A surface that mixes positive charge with hydrophobic side chains poses a problem of balance: a binder must accommodate the charges and cover the nonpolar patches, often with neighbouring residues. The cysteine metabolism repressor from Bacillota presents such a surface, with lysines and arginines set around a tyrosine and a leucine. Our binder is a helical miniprotein of 91 residues. All structures and effects on binding described here come from computational prediction, and none from an experiment.

Target: MKITREADYALRIIAMLADENRQIEAKAIAEKNDIPYRFTLKILRKIVQAGIIKSYRGVNGGYVLNKKPSEITLKDVIETIDGKIAINKCMENPESCKNNGICKVQRKLYKVQKVLADEMSKITFQDVLDGK

Starting binder: SPIDDEILQVARAMVAYVDRHLPSSPRARAERLSDPDAAAAALRSLGDRVRRAIRAVEEGSGSLDGALTDYYEAAMDIFGDDVEDEVEAEQ

Backbone model:
């Protein structure tokens, strides 16, 4: 499994917002994290739609966390950007898997995938701030 | 600056997209909103603000980020992912 570049950028954006704990403009977010501006707008919108951050319009507009850092997990952010965690193509799209329903390897990989997802759900952005 | 150039490119692409698509079917594209006509009117107003901000930046003053951010959010509310696809194609 490899998270996308967009999911990696989203993790950096949330870490920044958690650390600075203030309203920050899209340009500043893009510059601080070395993210192309158009990707920054796309990512911010997805995270706003998920309810993880809130946007404010106008002269003093910008973005701020909508939840405490302790309420935001790595899984929350990764799945907002990349969709449900899947470690191979069969788990990403079971309907396209030629061995679906009879593959003993796939059953074991489901267990591995669940462990990965569960571990990602245990790490909060408060843990990230604290260096834990 | 490279980020300011990128912001300007995004702003011009957004204005071009909205100019092409808003007059033709704003109600159909905004039907998931509670008041599509108000949403379209707000988008036109934000577009005017972006146009003024573009001119100010081209004349060596002002900033575009705030106006563009507001416009992007409003356009995405009306057109959805189609805006992103068109902006990417223009670049």
């Amino acid at each position: 499994m490899k998270i996308t570049r967009e999911a990696d950028y989203a993790l950096r954006i949330i870490a920044m917002l958690a650390d600075e704990n203030r309203q920050i403009e899209a340009k500043a977010i893009a510059e601080k994290n070395d993210i192309p501006y158009r990707f920054t707008l796309k990512i911010l919108r997805k995270i706003v739609q998920a309810g993880i951050i809130k946007s404010y319009r106008g002269v003093n507009g910008g973005y701020v966390l909508n939840k405490k850092p302790s309420e935001i997990t790595l899984k929350d952010v990764i799945e907002t950007i990349d969709g449900k965690i899947a470690i191979n193509k069969c788990m990403e799209n079971p309907e396209s898997c030629k061995n679906n329903g009879i593959c003993k390897v796939q059953r074991k990989l489901y267990k591995v995938q669940k462990v990965l997802a569960d571990e990602m759900s245990k790490i909060t952005f408060q843990d990230v701030l604290d260096g834990k | 600056s490279p980020i300011d150039d990128e912001i300007l490119q995004v702003a011009r692409a957004m204005v071009a997209y909205v100019d092409r698509h808003l007059p033709s079917s704003p109600r159909a594209r905004a039907e998931r909103l509670s008041d599509p006509d108000a949403a379209a009117a707000a988008l036109r107003s934000l577009g005017d603000r972006v146009r003024r901000a573009i001119r100010a930046v081209e004349e060596g003053s002002g900033s575009l980020d705030g106006a563009l951010t507001d416009y992007y959010e409003a356009a995405m509310d009306i057109f959805g992912d189609d805006v992103e696809d068109e902006v990417e194609a223009e670049q």

In the starting model, binder helix 1 lies against target K27, P36, Y37 and R38. Helix 3 runs from target K27 and Y37 across L41 to R45 and R57, and helix 4 meets target R38 and K42. Substitutions always refer to the binder. Each round is compared with the parent, the best design up to that point.

Round 1 pairs Y72D with M76D in helix 3, where Y72 rests on target L41 and R45 and M76 also leans on R45. According to the structural model, the pair greatly decreases binding. The variant cannot be placed reliably, so there are no new contacts to read. Aspartates near an arginine look attractive on paper, but they probably make poor replacements for nonpolar surface. We cannot divide the blame between them.

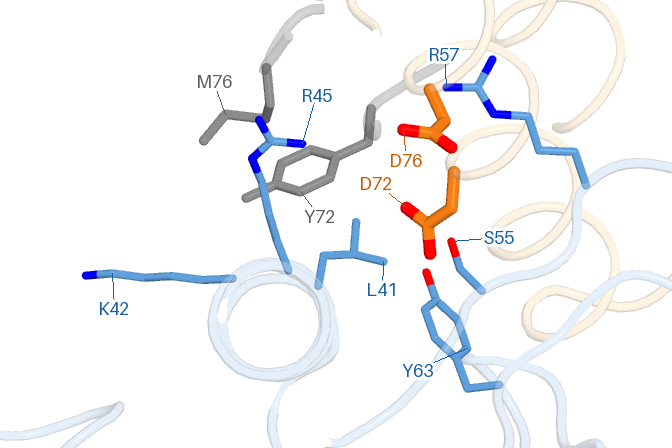
Y72D and M76D laid onto the parent's pose near target L41, K42 and R45, with old side chains gray, new ones orange and target residues blue. Here and below, any dashes link polar atoms that lie close in one sampled model; only those that persist from model to model count as bonds in the text.

Round 2 makes M76A alone, shortening the methionine that lies against target R45. With this substitution, predicted affinity rises, and the variant becomes the parent. Alanine still touches R45. Binder D81 gains a salt bridge to that arginine, D85 gains one to target K42, and E84 moves from target K42 to R38, while helix 1 loses a little contact. A small, uncharged side chain may leave room for the nearby acids to reach their partners.

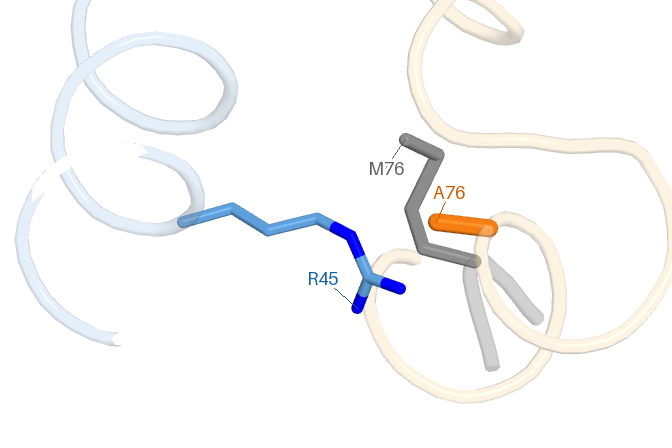
M76A beside target R45.

Round 3 combines R29Y, in a loop with no lasting target contact, and A74S, at a helix 3 position that only grazes target R57. Relative to the parent, the pair seems to strongly disfavor complex formation in the model. No dependable pose emerges, and the contacts do not explain why. An effect on the binder's own fold is possible.

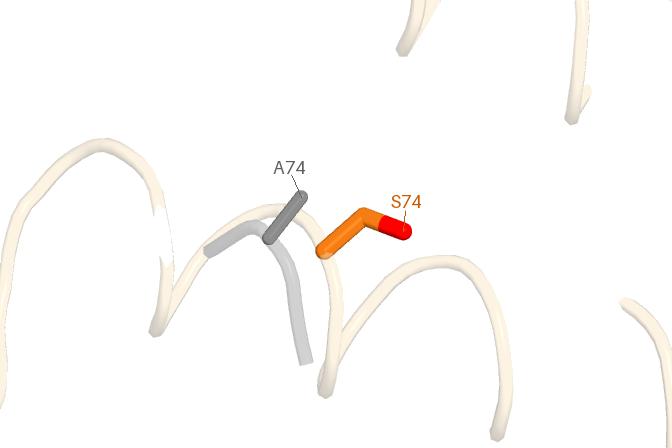
A74S laid onto the parent's pose, with no target residue close enough to draw.

Round 4 tests E84A in helix 4, where the glutamate rests against target R38. The variant is predicted to bind about as well as the parent, which stays in place. Alanine scarcely reaches R38, and binder V10 loses its contact with that arginine. The glutamate apparently contributes little, despite having a complementary charge.

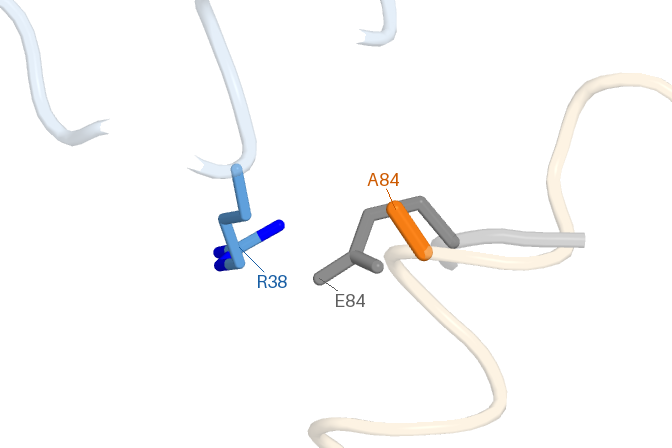
E84A beside target R38.

Round 5 introduces V10L in helix 1 and E84L in helix 4. The valine touches target Y37 and R38, and the glutamate touches R38. According to the model, the pair increases binding, and both leucines are carried forward in a new parent. L10 keeps the valine's partners, while L84 spreads across target R38, L41 and K42. Binder T69 now meets target L41, I3 regains target E31, and E6 recovers a hydrogen bond to the backbone of target R38. Arginine and lysine have long hydrocarbon stems, so leucine can plausibly pack against them as well as against L41. The credit belongs to the pair.

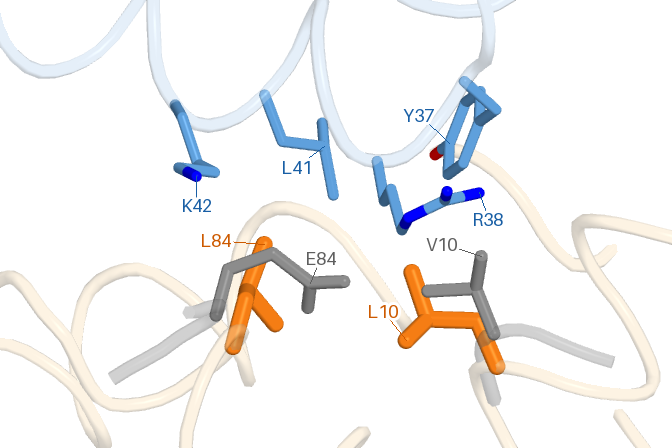
V10L and E84L against target Y37, R38, L41 and K42.

Round 6 makes L10R, replacing the leucine that covers target Y37 and R38. Computed affinity falls, and the leucine stays. The new arginine touches R38 but leaves Y37, and binder E6, T69 and L84 each lose some packing. Bringing a positive charge close to R38 while giving up the tyrosine is the likely cost.

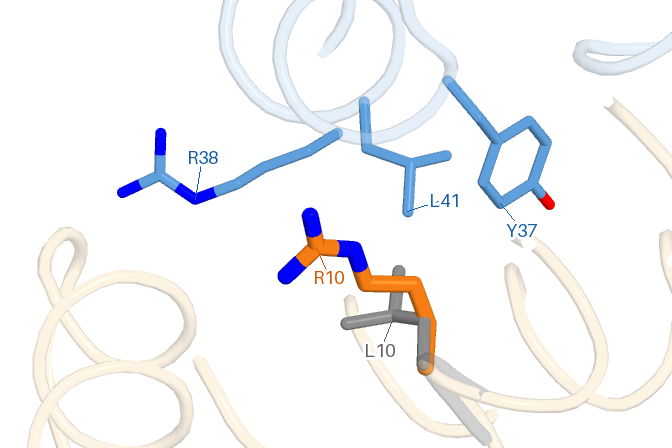
L10R near target Y37, R38 and L41.

Round 7 combines T69A and L84N. The threonine in helix 3 contacts target L41, and the leucine spans target R38, L41 and K42. Compared with the parent, the pair is predicted to make complex formation far less favorable. The binder shifts: A69 only brushes target R45 and Y63, N84 finds no stable partner, and binder E6 loses its hydrogen bond to the target R38 backbone. Both substitutions withdraw from L41, which suggests that covering this patch matters, although neither is tested alone.

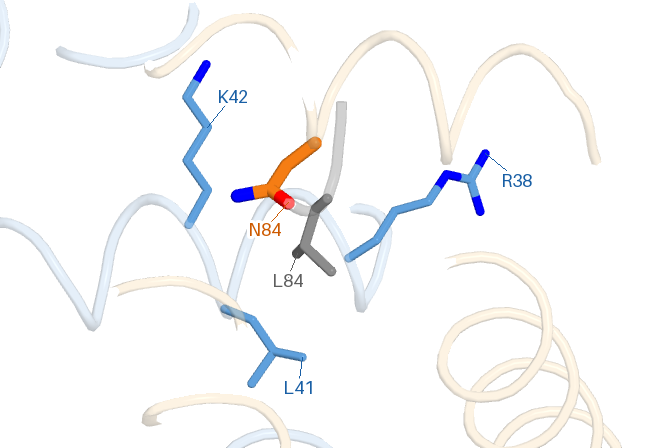
L84N near target R38, L41 and K42.

Round 8 tests D65W in helix 3. The aspartate sits close to the like charge of target E25, but nestles against target A26, K27 and Y37 and hydrogen bonds to the K27 backbone and to Y37. The D65W variant is predicted to be a much weaker binder than the parent. Tryptophan lies against E25 and K27 without making those hydrogen bonds. Binder T69 picks up a bond to Y37, but L10 loses its hold on that ring. The aspartate's compact polar fit appears to be worth more than relief from a nearby repulsion.

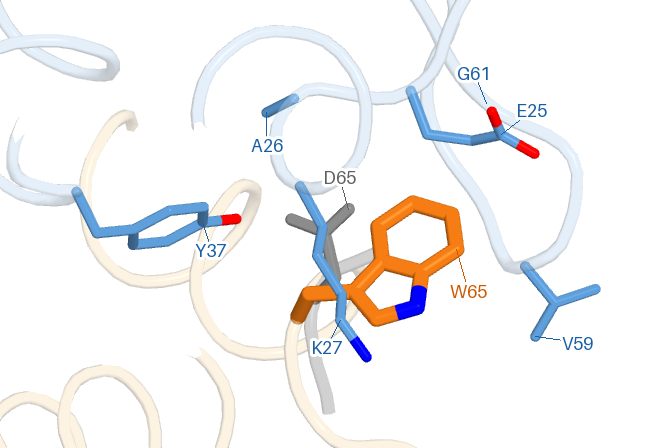
D65W among target E25, A26, K27 and Y37.

Round 9 pairs E6A with E73T. In helix 1, E6 touches target P36 and Y37, hydrogen bonds to the backbone of Y37 and R38, and forms a salt bridge with R38. In helix 3, E73 lies along target R45 and pairs with its charge. In the model, these substitutions leave binding essentially unaffected, and the parent is kept. A6 has no lasting contact, T73 only skims target R45 and R57, and binder D65 adds a hydrogen bond to the target A26 backbone. Polar contacts may yield little net benefit when water can satisfy the same groups.

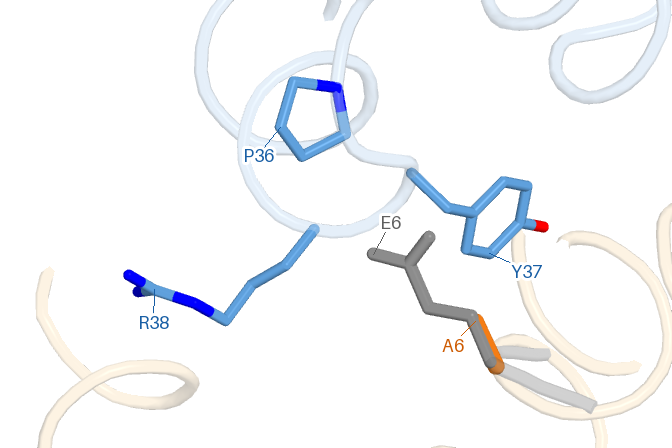
E6A beside target P36, Y37 and R38.

Round 10 makes D77A, at a helix 3 aspartate that forms a salt bridge with target R45. Predicted affinity holds steady, so the parent remains. Alanine hardly touches R45, binder D65 again bonds to the target A26 backbone, and T69 slips off target L41. Binder E73 and D81 also pair with R45, which may make this aspartate redundant.

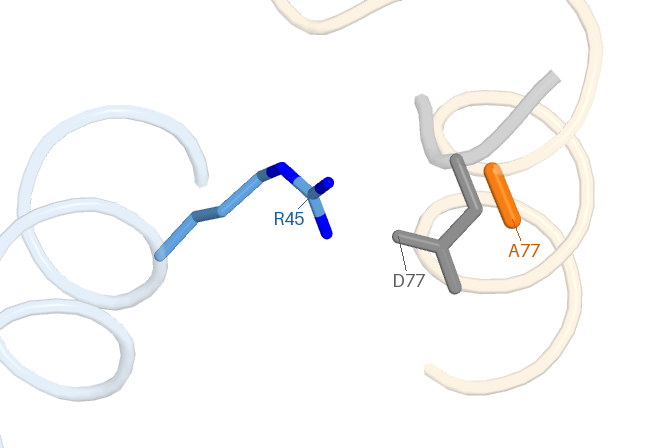
D77A beside target R45.

Round 11 combines R32L, in a loop that makes no regular target contact, with Y72R, at the tyrosine lying on target L41 and R45. Against the parent, the pair seems to strongly disfavor the modelled complex. L32 remains out of contact, while R72 leaves L41 and brings its positive charge up to R45. Binder I3 and L68 also lose target Y37, and D65 loses its packing on target A26. Repulsion at position 72 is a reasonable suspect, but the loop substitution could contribute.

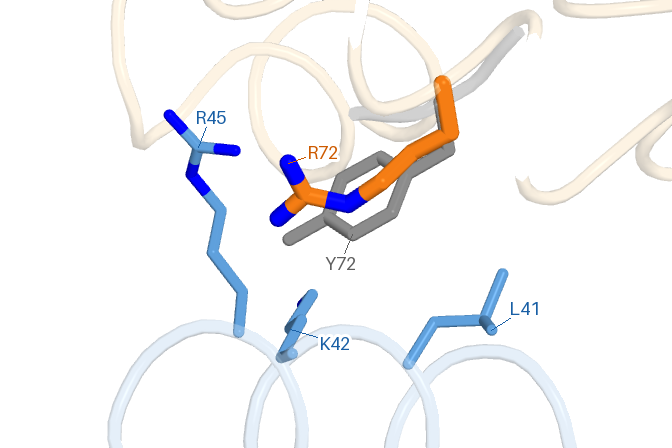
Y72R near target L41, K42 and R45.

Round 12 takes E6A by itself, removing the glutamate that engages target P36, Y37 and R38. The variant is computed to be about equal to the parent in binding and is not adopted. Alanine again has no stable partner. This agrees with round 9 and suggests that a residue can look well connected yet add little.

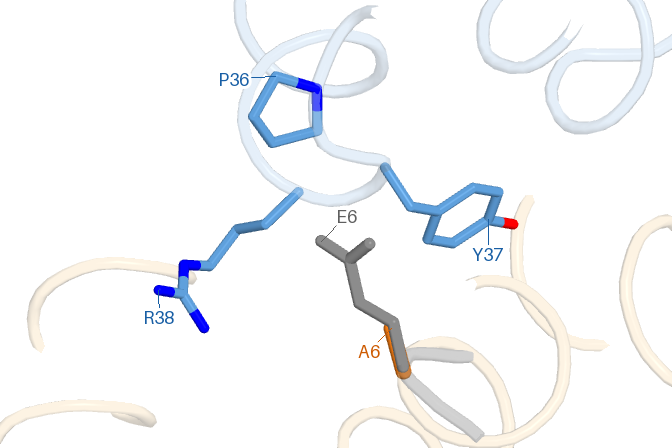
E6A near target P36, Y37 and R38.

Round 13 tests D4Y in helix 1, where the aspartate forms a salt bridge with target K27. According to the structural model, this substitution sharply decreases binding. The variant has no trustworthy pose. The lost charge pair could be responsible, as could the bulk of the ring, and this round cannot separate the two.

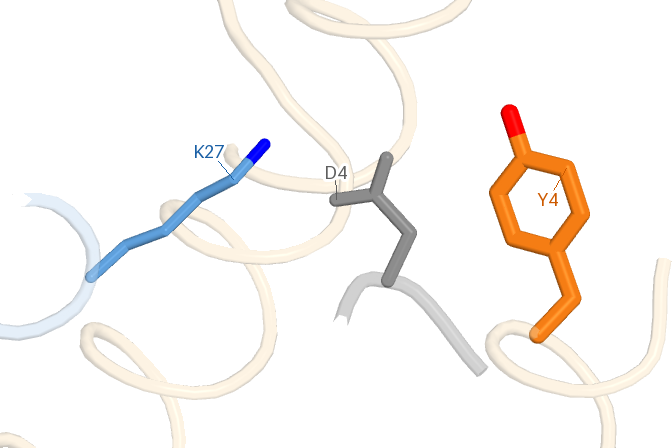
D4Y laid onto the parent's pose beside target K27.

Round 14 pairs D77S in helix 3 with D85N in helix 4, replacing aspartates that form salt bridges with target R45 and K42 respectively. Modelled affinity stays about level, and the parent is retained. Serine makes only glancing contact with R45, while asparagine hydrogen bonds to K42, with small rearrangements elsewhere. A neutral polar group seems sufficient at position 85, and position 77 again tolerates losing its charge.

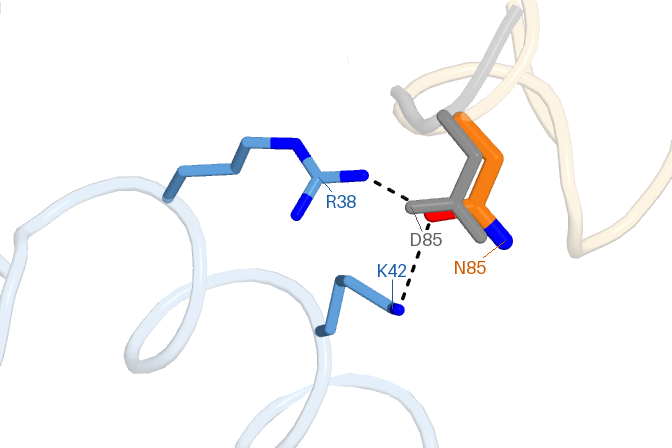
D85N near target R38 and K42.

Round 15 combines L10V and D65Y. The leucine covers target Y37 and R38, and the aspartate fits against target A26, K27 and Y37 with its hydrogen bonds. Relative to the parent, the pair is expected to disfavor complex formation, and it is set aside. Valine barely reaches its partners. Tyrosine, like tryptophan before it, rests on target E25 and K27 without the aspartate's bonds, and binder I3 and T69 lose target Y37 and L41 respectively. Either substitution could contribute, since both loosen contact with Y37.

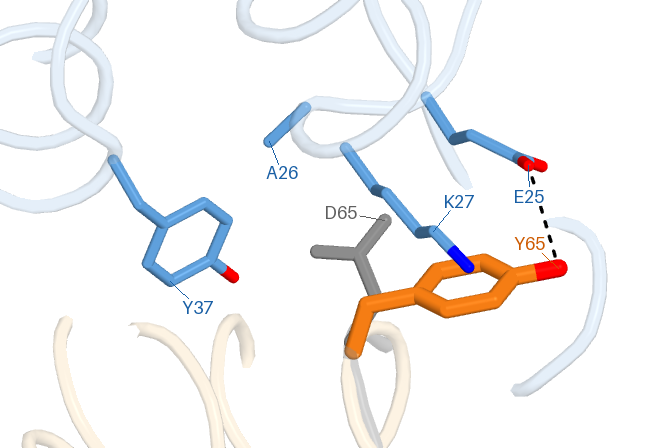
D65Y among target E25, A26, K27 and Y37.

Round 16 makes Y72T, shrinking the helix 3 residue that lies across target L41 and R45. The variant is predicted to be much the same as the parent in binding, and the parent stands. Threonine keeps L41 but lets go of R45, and binder E6 and L68 lose some contact. An aromatic ring therefore seems unnecessary here. Given rounds 1 and 11, staying uncharged and touching L41 may matter more, though both of those rounds include another substitution.

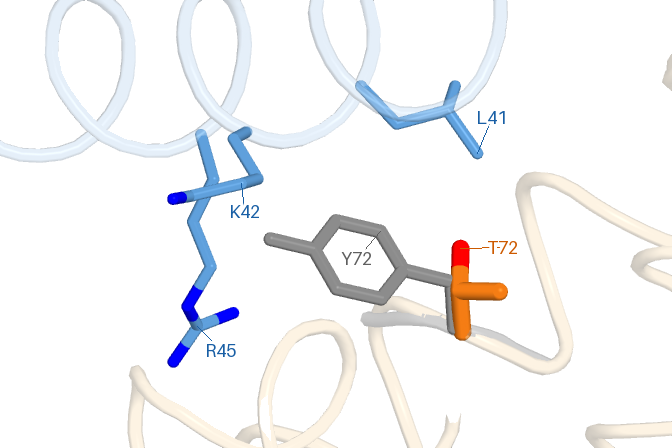
Y72T near target L41, K42 and R45.

The best design overall is the parent established in round 5, carrying V10L, M76A and E84L. Its interface is modelled with confidence, and it is predicted to bind far better than the starting design.

Final binder: SPIDDEILQLARAMVAYVDRHLPSSPRARAERLSDPDAAAAALRSLGDRVRRAIRAVEEGSGSLDGALTDYYEAAADIFGDDVLDEVEAEQ

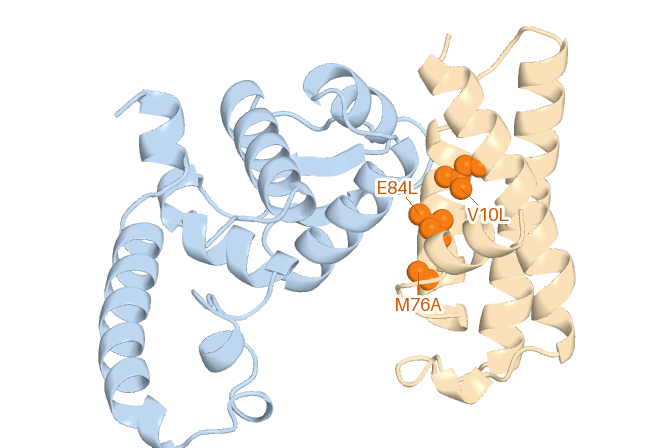
The whole final complex, with the target pale blue, the binder pale orange and side chains that differ from the start shown as orange spheres.

For this target, the predictions favor nonpolar cover over Y37, L41 and the stems of R38 and K42. Leucines at binder positions 10 and 84 supply it together, alongside contacts from I3, I7, L68 and T69. Position 72 accepts tyrosine or threonine against target L41, and position 76 does better with alanine than methionine beside target R45. Near target K27, the predictions favor keeping the binder's aspartates, D4 for its salt bridge and D65 for its close fit and hydrogen bonds.

Other binder acids appear more negotiable: E6, E73, D77 and D85 each give up their charge with little predicted effect, although they are never all removed at once. The substitutions to avoid are large aromatics at positions 4 and 65 and arginine at position 10. On the weaker evidence of paired substitutions, the predictions also argue against a charge at position 72 and against withdrawing positions 69 and 84 from target L41 together.